Engineer: A tryptophan on a strand of the ribosomal silencing factor RsfS, from Chloroflexota, marks the site this nanobody faces.

The target sequence is: MNTRWRHSLDALELARHIVDVVEDNKAQDIVLLDLRPDTVIADFFVICNGSSDRQLRALTDYIREGLKEDYKVRPFAVEGKPESGWVLLDYGDVVVHIFTAEQREFYGLESLWGEVANVLLSIQ

The starting nanobody is: QLQLVESGGGLVQAGGSMRLSCAASGSISMNLMGWHRQAPGKQRELVAAIVYVVPYYDDSVKGRFTISRDNTKNTVYLQMNSLKVEDTAVYYCARKQSFDSSKEYWGQGTQVTVSS

Predicted complex (target, then binder):
Amino acid sequence: MNTRWRHSLDALELARHIVDVVEDNKAQDIVLLDLRPDTVIADFFVICNGSSDRQLRALTDYIREGLKEDYKVRPFAVEGKPESGWVLLDYGDVVVHIFTAEQREFYGLESLWGEVANVLLSIQ
Amino acid sequence: QLQLVESGGGLVQAGGSMRLSCAASGSISMNLMGWHRQAPGKQRELVAAIVYVVPYYDDSVKGRFTISRDNTKNTVYLQMNSLKVEDTAVYYCARKQSFDSSKEYWGQGTQVTVSS
């Protein structure tokens, strides 16, 4: 049984920092979703695209290294592989989804919550 | 080859509860699993989904249904409480396979009938 605990760090601050990291490293179509109105286990999704398997891996590494350096935070889990076109990083209250464009359209996570979640940021 | 097998359906009185299970065979990612339902004469509709550990619910079932997963058993559950006659439908478990990107996997369906 995995017990998730909240970091002392504010979840929105963490989510915004992750947005900055992926934007600085040329991720595309970055969206920050506020899931809190729907009363869920996680508070925020950060969703973005990389252009290739290599960029998905690079974005994953940039997020992990940046959060470790700036906040001393490591993910609870990293799921998926870059070659599958979907990598997920679990930071507790914030879950990061890095897709290729094709896999993002296929899974359509934004559409699942499109009427109940608030889009706080959208960067193309 | 992925197979999804639903179980747990049957007849229940309105106000009652029922738990559906969806067992997946094979070594696959369970990061996006869903329950859909189709009532007679209606289109199949998404009822609940789970993205990693984060659930989504259609408004018609919020507060009454709970989706969960057990990765050690490769199983997704739908706990249905406070059942209504309008919940009567065939319930289908579904999974999108990212490696086979254009394929959705569906179970055979399990009938849920809610009597008044």
């Amino acid at each position: 049984m995995n017990t998730r605990w909240r970091h002392s760090l504010d979840a929105l601050e963490l989510a915004r920092h992750i947005v900055d990291v992926v934007e600085d490293n040329k991720a595309q179509d970055i969206v920050l979703l506020d899931l809190r109105p729907d009363t869920v286990i996680a508070d925020f999704f950060v969703i973005c695209n990389g252009s290739s398997d290599r960029q998905l891996r690079a974005l994953t590494d940039y997020i992990r290294e940046g959060l470790k350096e700036d906040y001393k935070v490591r993910p609870f889990a990293v799921e998926g592989k870059p070659e599958s076109g979907w990598v997920l990083l679990d930071y507790g209250d914030v879950v990061v989804h890095i897709f290729t464009a094709e896999q993002r359209e296929f899974y359509g996570l934004e559409s699942l919550w499109g009427e109940v979640a608030n889009v706080l940021l959208s960067i193309q | 080859q992925l197979q999804l097998v639903e179980s747990g359906g049957g007849l229940v009185q309105a106000g009652g509860s029922m738990r559906l299970s969806c067992a997946a065979s094979g070594s696959i990612s369970m990061n996006l699993m869903g329950w859909h339902r189709q009532a007679p004469g209606k289109q199949r509709e998404l009822v609940a989904a789970i993205v990693y550990v984060v659930p989504y619910y259609d408004d018609s079932v919020k507060g009454r249904f709970t989706i969960s997963r057990d990765n050690t058993k490769n199983t997704v559950y739908l706990q249905m409480n406070s059942l209504k006659v309008e919940d009567t439908a065939v319930y289908y478990c579904a999974r999108k396979q990212s490696f086979d990107s254009s394929k959705e996997y569906w179970g055979q369906g399990t009938q849920v009938t809610v009597s008044s």

How should I read the comparisons?

Analyst: Every structure and binding outcome here is a computed prediction, not a measurement. Each variant is compared with the baseline, the best design so far. Numbering runs sequentially along each chain, with no antibody scheme.

Engineer: In the binder's CDR3, S102 only grazes target F106. What does S102→M do?

Analyst: The variant is expected to be a stronger binder and becomes the baseline. Methionine rests against target E102 and F106, and binder P55 gains a backbone hydrogen bond to target W113. The longer, nonpolar side chain probably covers surface that serine leaves exposed.

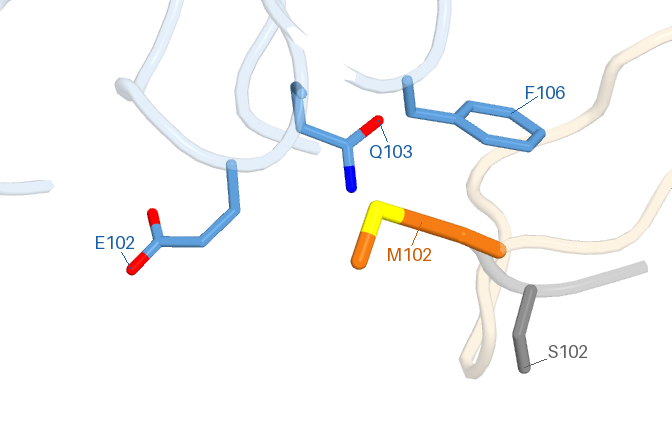
S102→M beside target E102, Q103 and F106, with the old side chain gray, the new one orange and target residues blue. Here and below, any dashes link polar atoms that lie close in one sampled model; a bond that most other predictions lack is treated as absent in the text.

Engineer: P55, in CDR2, now has that backbone bond to target W113. What about P55→Y?

Analyst: A much weaker binder is expected, so proline stays. No reliable pose emerges to explain it, though proline's ring may help hold the loop in shape.

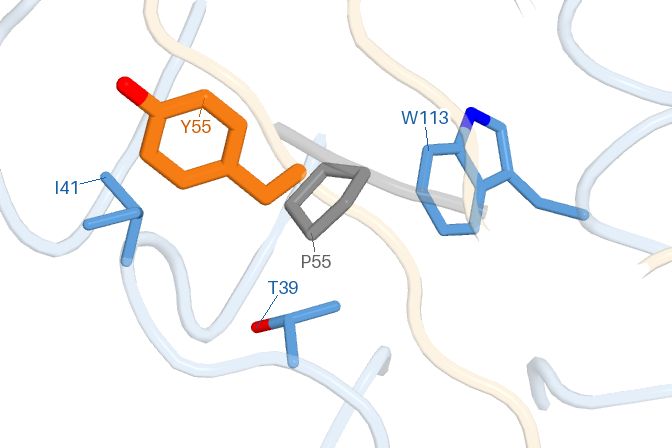
P55→Y with target T39, I41 and W113.

Engineer: S98 in CDR3 hydrogen-bonds to target Q103 and Y107, and its backbone also bonds to Y107. How does S98→G fare?

Analyst: It is expected to be a stronger binder, and the swap carries forward. Glycine bonds to both residues through its backbone. Binder M30 gains a backbone bond to target Y107 and binder A49 meets target L112, while the P55 bond disappears. Glycine's small size and flexibility may let the loop settle better.

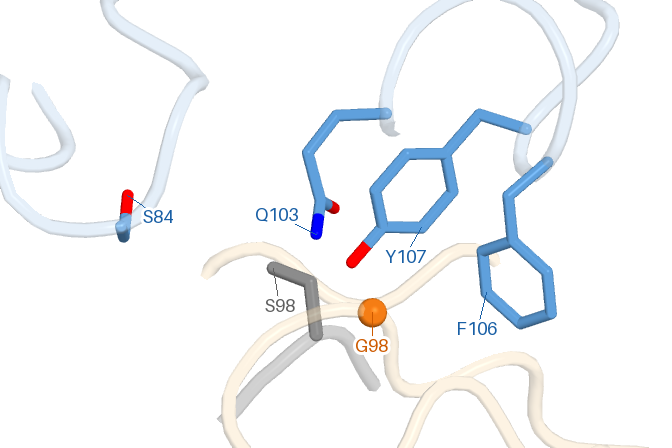
S98→G with target S84, Q103, F106 and Y107.

Engineer: Y56 in CDR2 lies against target L112 and W113. What happens with Y56→V?

Analyst: That is expected to be a much weaker binder, and the baseline stands. Its placement is uncertain, but valine is plausibly too short to replace an aromatic ring on this hydrophobic stretch of helix.

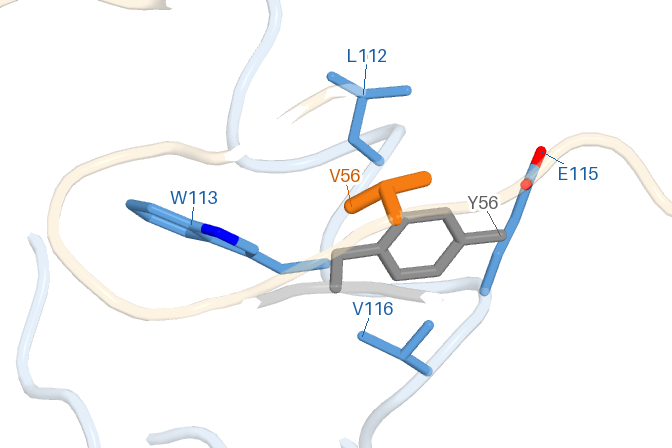
Y56→V with target L112, W113, E115 and V116.

Engineer: Suppose that same tyrosine changes by Y56→N, together with G98→L, where the binder's backbone bonds to target Q103 and Y107.

Analyst: The pair is expected to make a far weaker binder, so neither is kept. There is no trustworthy pose. Asparagine may give up hydrophobic contact and leucine may crowd CDR3, but their effects cannot be separated.

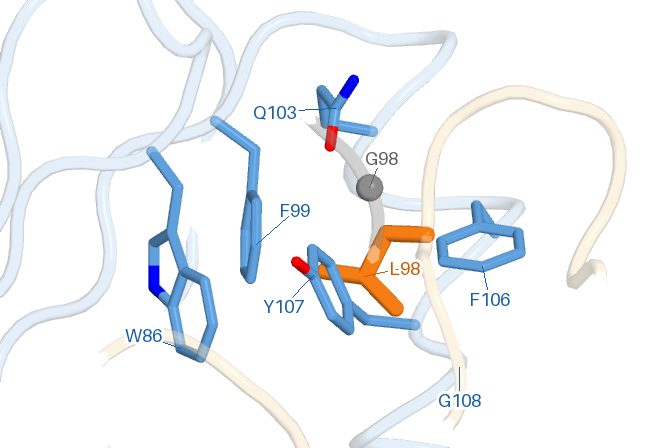
G98→L, with the variant laid onto the earlier design's pose, near target W86, Q103, F106 and Y107.

Engineer: Y52 in CDR2 touches target E79, L88 and D90, and hydrogen-bonds to D90. What comes of Y52→K?

Analyst: The prediction is a much weaker binder, so tyrosine remains. The complex has no dependable arrangement. Lysine might seem suited to two acidic neighbors, but charge apparently cannot substitute for a flat ring tipped with a hydroxyl.

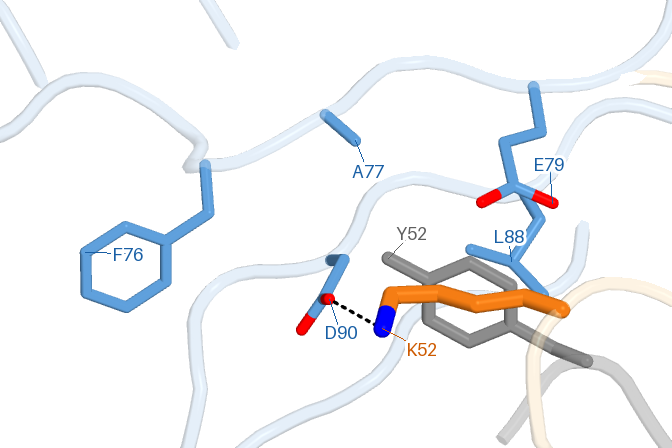
Y52→K with target F76, A77, E79, L88 and D90.

Engineer: Next door, binder V51 nestles against target W86, L109 and W113. And V51→L?

Analyst: This variant is expected to be a far weaker binder and is set aside. With no convincing pose, contacts cannot say why. Both residues are hydrophobic, so shape may matter: leucine branches one carbon farther from the backbone.

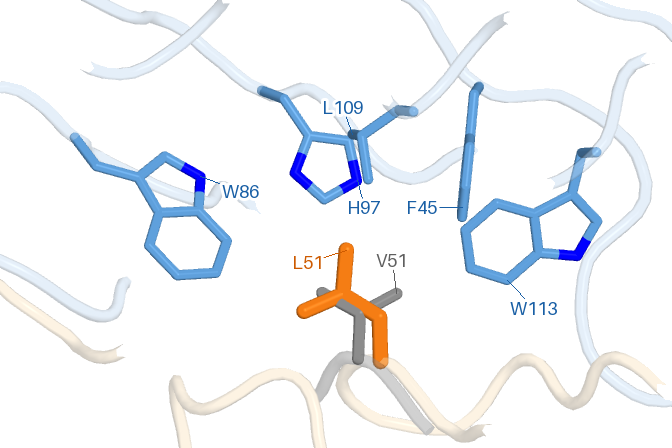
V51→L with target F45, W86, H97, L109 and W113.

Engineer: In CDR3, K96 lies along target F106 and Y107 and bonds to the F106 backbone, while Q97 just brushes both. What about K96→M with Q97→M?

Analyst: Together they are expected to give a much weaker binder, leaving the baseline unchanged. The binding geometry is unresolved. Methionine cannot donate lysine's side-chain hydrogen bond, which could matter, but either swap may be responsible.

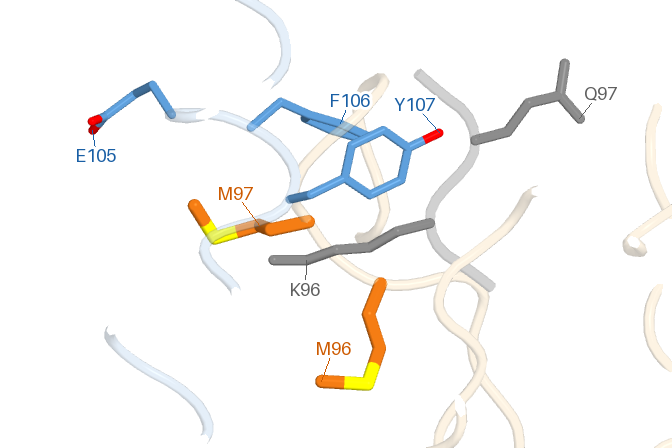
K96→M and Q97→M, with the variant laid onto the earlier design's pose, near target E105, F106 and Y107.

Engineer: Back at binder Y52, with its ring on target E79 and L88 and its bond to D90, how does Y52→N compare?

Analyst: It is expected to be a much weaker binder, and tyrosine stays. No clear pose is available. Asparagine can form hydrogen bonds, but like lysine it lacks the ring, suggesting that this spot needs packing and bonding together.

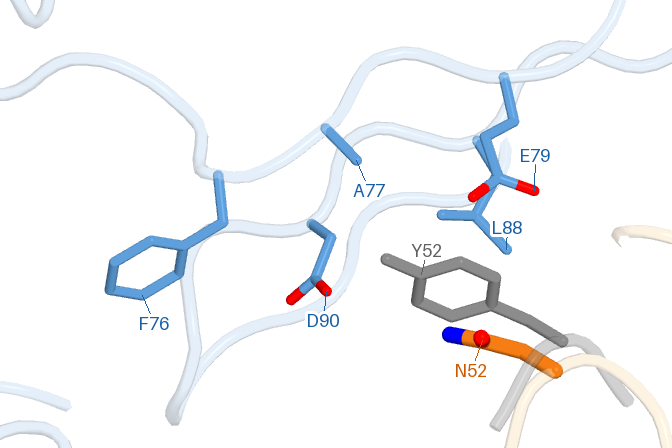
Y52→N with target F76, A77, E79, L88 and D90.

Engineer: Binder G98 meets target Q103 and Y107 through backbone bonds. What does G98→Y bring?

Analyst: A far weaker binder is expected, so glycine is retained. Tyrosine contacts target E102, Q103, F106 and Y107, but both backbone bonds vanish. Binder A49 also leaves target L112, and binder M102 leaves target E102. The bulky ring probably gains its contacts by displacing the loop.

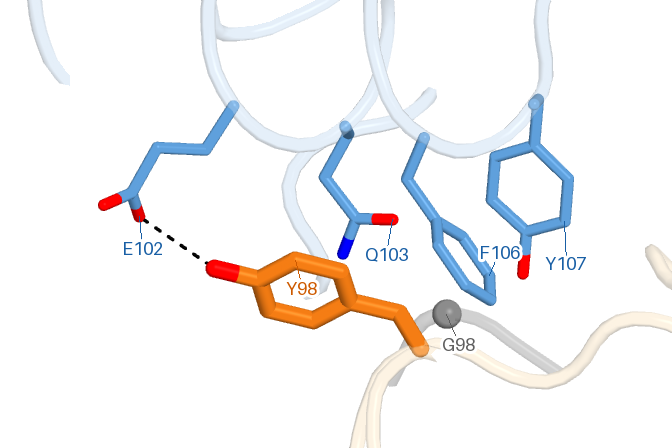
G98→Y with target E102, Q103, F106 and Y107.

Engineer: V53 in CDR2 hardly reaches target I41, and F99 in CDR3 leans on target S84. What of V53→R plus F99→G?

Analyst: This combination is expected to be a stronger binder and becomes the baseline. R53 forms a salt bridge with target D90 and bonds to the backbone of target I41 and G92. The backbone bond to target Q103 passes from G98 to G99, and binder M102 now touches Q103 too. Arginine's polar reach and a more flexible CDR3 could both help, and neither is isolated.

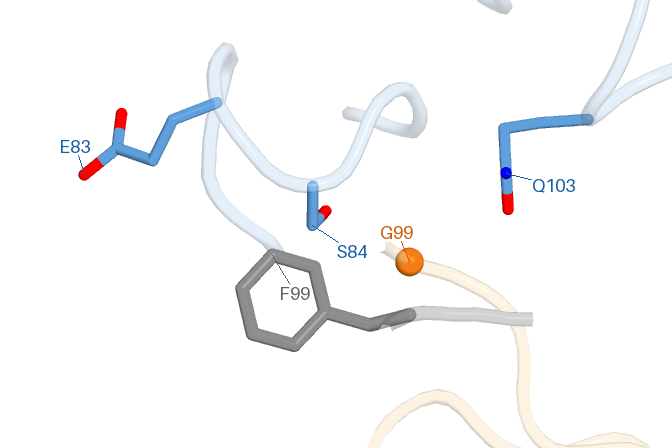
F99→G with target E83, S84 and Q103.

Engineer: Binder M102 now covers target E102, Q103 and F106. How about M102→I?

Analyst: It is expected to be about as strong a binder, so methionine stays. Isoleucine keeps the E102 and F106 contacts without Q103, which suggests that nonpolar cover over those two is enough.

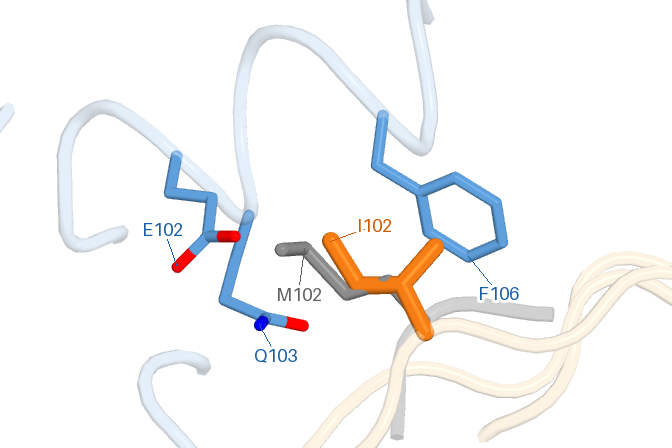
M102→I with target E102, Q103 and F106.

Engineer: Binder V51 sits on target W86, L109 and W113, and binder Y52 on target E79, L88 and D90. What if V51→W comes with Y52→A?

Analyst: The variant is expected to be a weaker binder and is not adopted. Tryptophan keeps valine's partners and adds target L88, H97 and Y107, with a hydrogen bond to H97. Alanine only skims L88 and loses the D90 bond, while binder L32 replaces A49 against target L112. The large ring may partly compensate for the missing tyrosine, though neither swap appears alone.

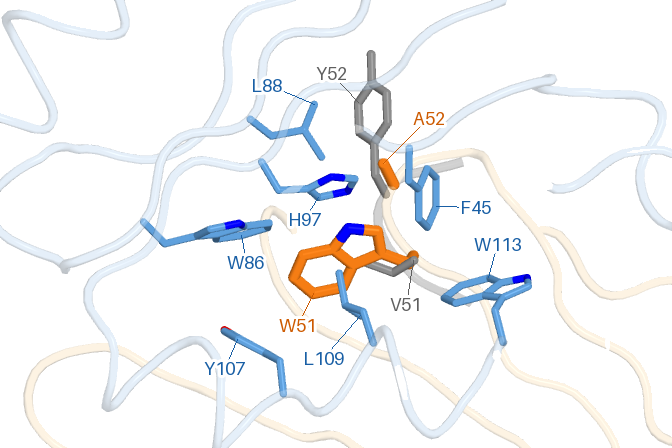
V51→W and Y52→A with target W86, L88, H97, Y107, L109 and W113.

Engineer: Binder P55 now rests on target I41, and G98 has a backbone bond to target Y107. What follows from P55→D with G98→V?

Analyst: The expectation is a much weaker binder, so the baseline holds. Aspartate trades I41 for a hydrogen bond to target T39. Valine keeps the Y107 bond and presses against that residue, while binder A49 loses target L112. Either loop might be disturbed.

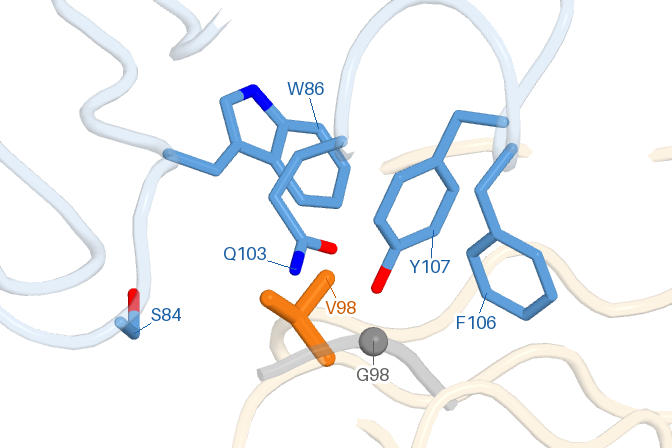
G98→V in the paired variant, with target S84, W86, Q103, F106 and Y107.

Engineer: And V51→I, where the binder's valine meets target W86, L109 and W113?

Analyst: A comparable binder is expected, and valine is kept. Isoleucine touches the same residues. Unlike leucine, it shares valine's branch next to the backbone, which may explain why it fits.

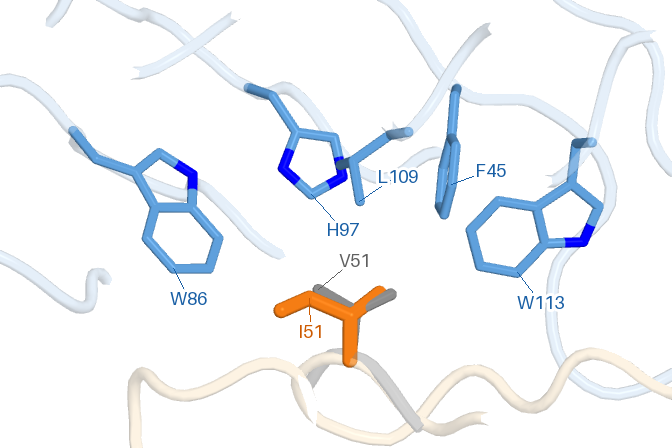
V51→I with target F45, W86, H97, L109 and W113.

Engineer: What does G98→V do alone, given glycine's backbone bond to target Y107?

Analyst: It is expected to make a weaker binder, so glycine remains. Valine preserves that bond and touches target W86, but binder M30 loses its own backbone bond to Y107. A side chain here probably disturbs the neighboring fit. The larger drop with P55→D suggests that aspartate adds a cost, at least alongside valine.

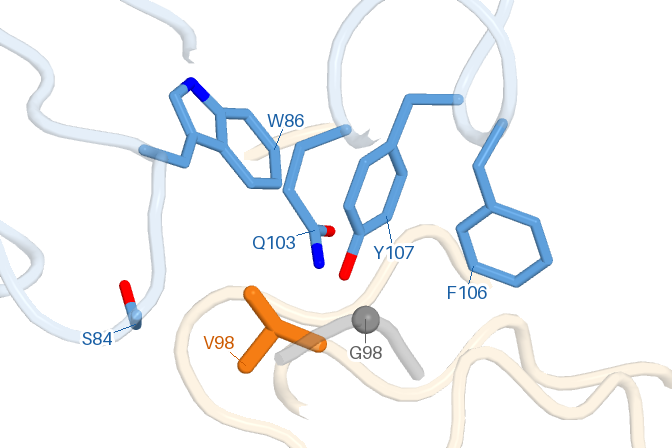
G98→V alone, with target S84, W86, Q103, F106 and Y107.

Engineer: Which design ranks highest overall?

Analyst: The one carrying V53→R, S98→G, F99→G and S102→M. It is expected to be a much stronger binder than the start, and its interface is modelled with confidence.

Its sequence is: QLQLVESGGGLVQAGGSMRLSCAASGSISMNLMGWHRQAPGKQRELVAAIVYRVPYYDDSVKGRFTISRDNTKNTVYLQMNSLKVEDTAVYYCARKQGGDSMKEYWGQGTQVTVSS

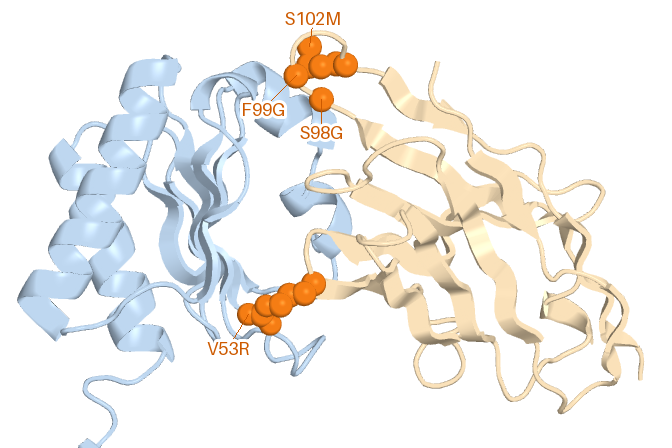
The whole final complex, with the target pale blue, the binder pale orange and side chains that differ from the start as orange spheres.

Engineer: So what does this target want from a binder?

Analyst: The predictions favor a CDR2 that fits the hydrophobic surface around target W86 and W113. That means valine or isoleucine at 51, proline at 55 and tyrosine at 56, with V54 resting on target F45 and W113. At the polar edge, binder Y52 and R53 both engage target D90, although arginine's benefit is seen only together with F99→G. Framework K62 adds a salt bridge to target D38.

Along the target helix bearing Q103, F106 and Y107, they favor backbone hydrogen bonds from binder M30 and from glycines at 98 and 99. Binder K96 lies against the aromatic rings, and methionine or isoleucine at 102 covers F106.

They argue against side chains at binder position 98, leucine at 51, replacing P55 or either interface tyrosine in CDR2, and changing K96 and Q97 together to methionine. Extra contacts are not expected to strengthen binding here when they disrupt the existing fit.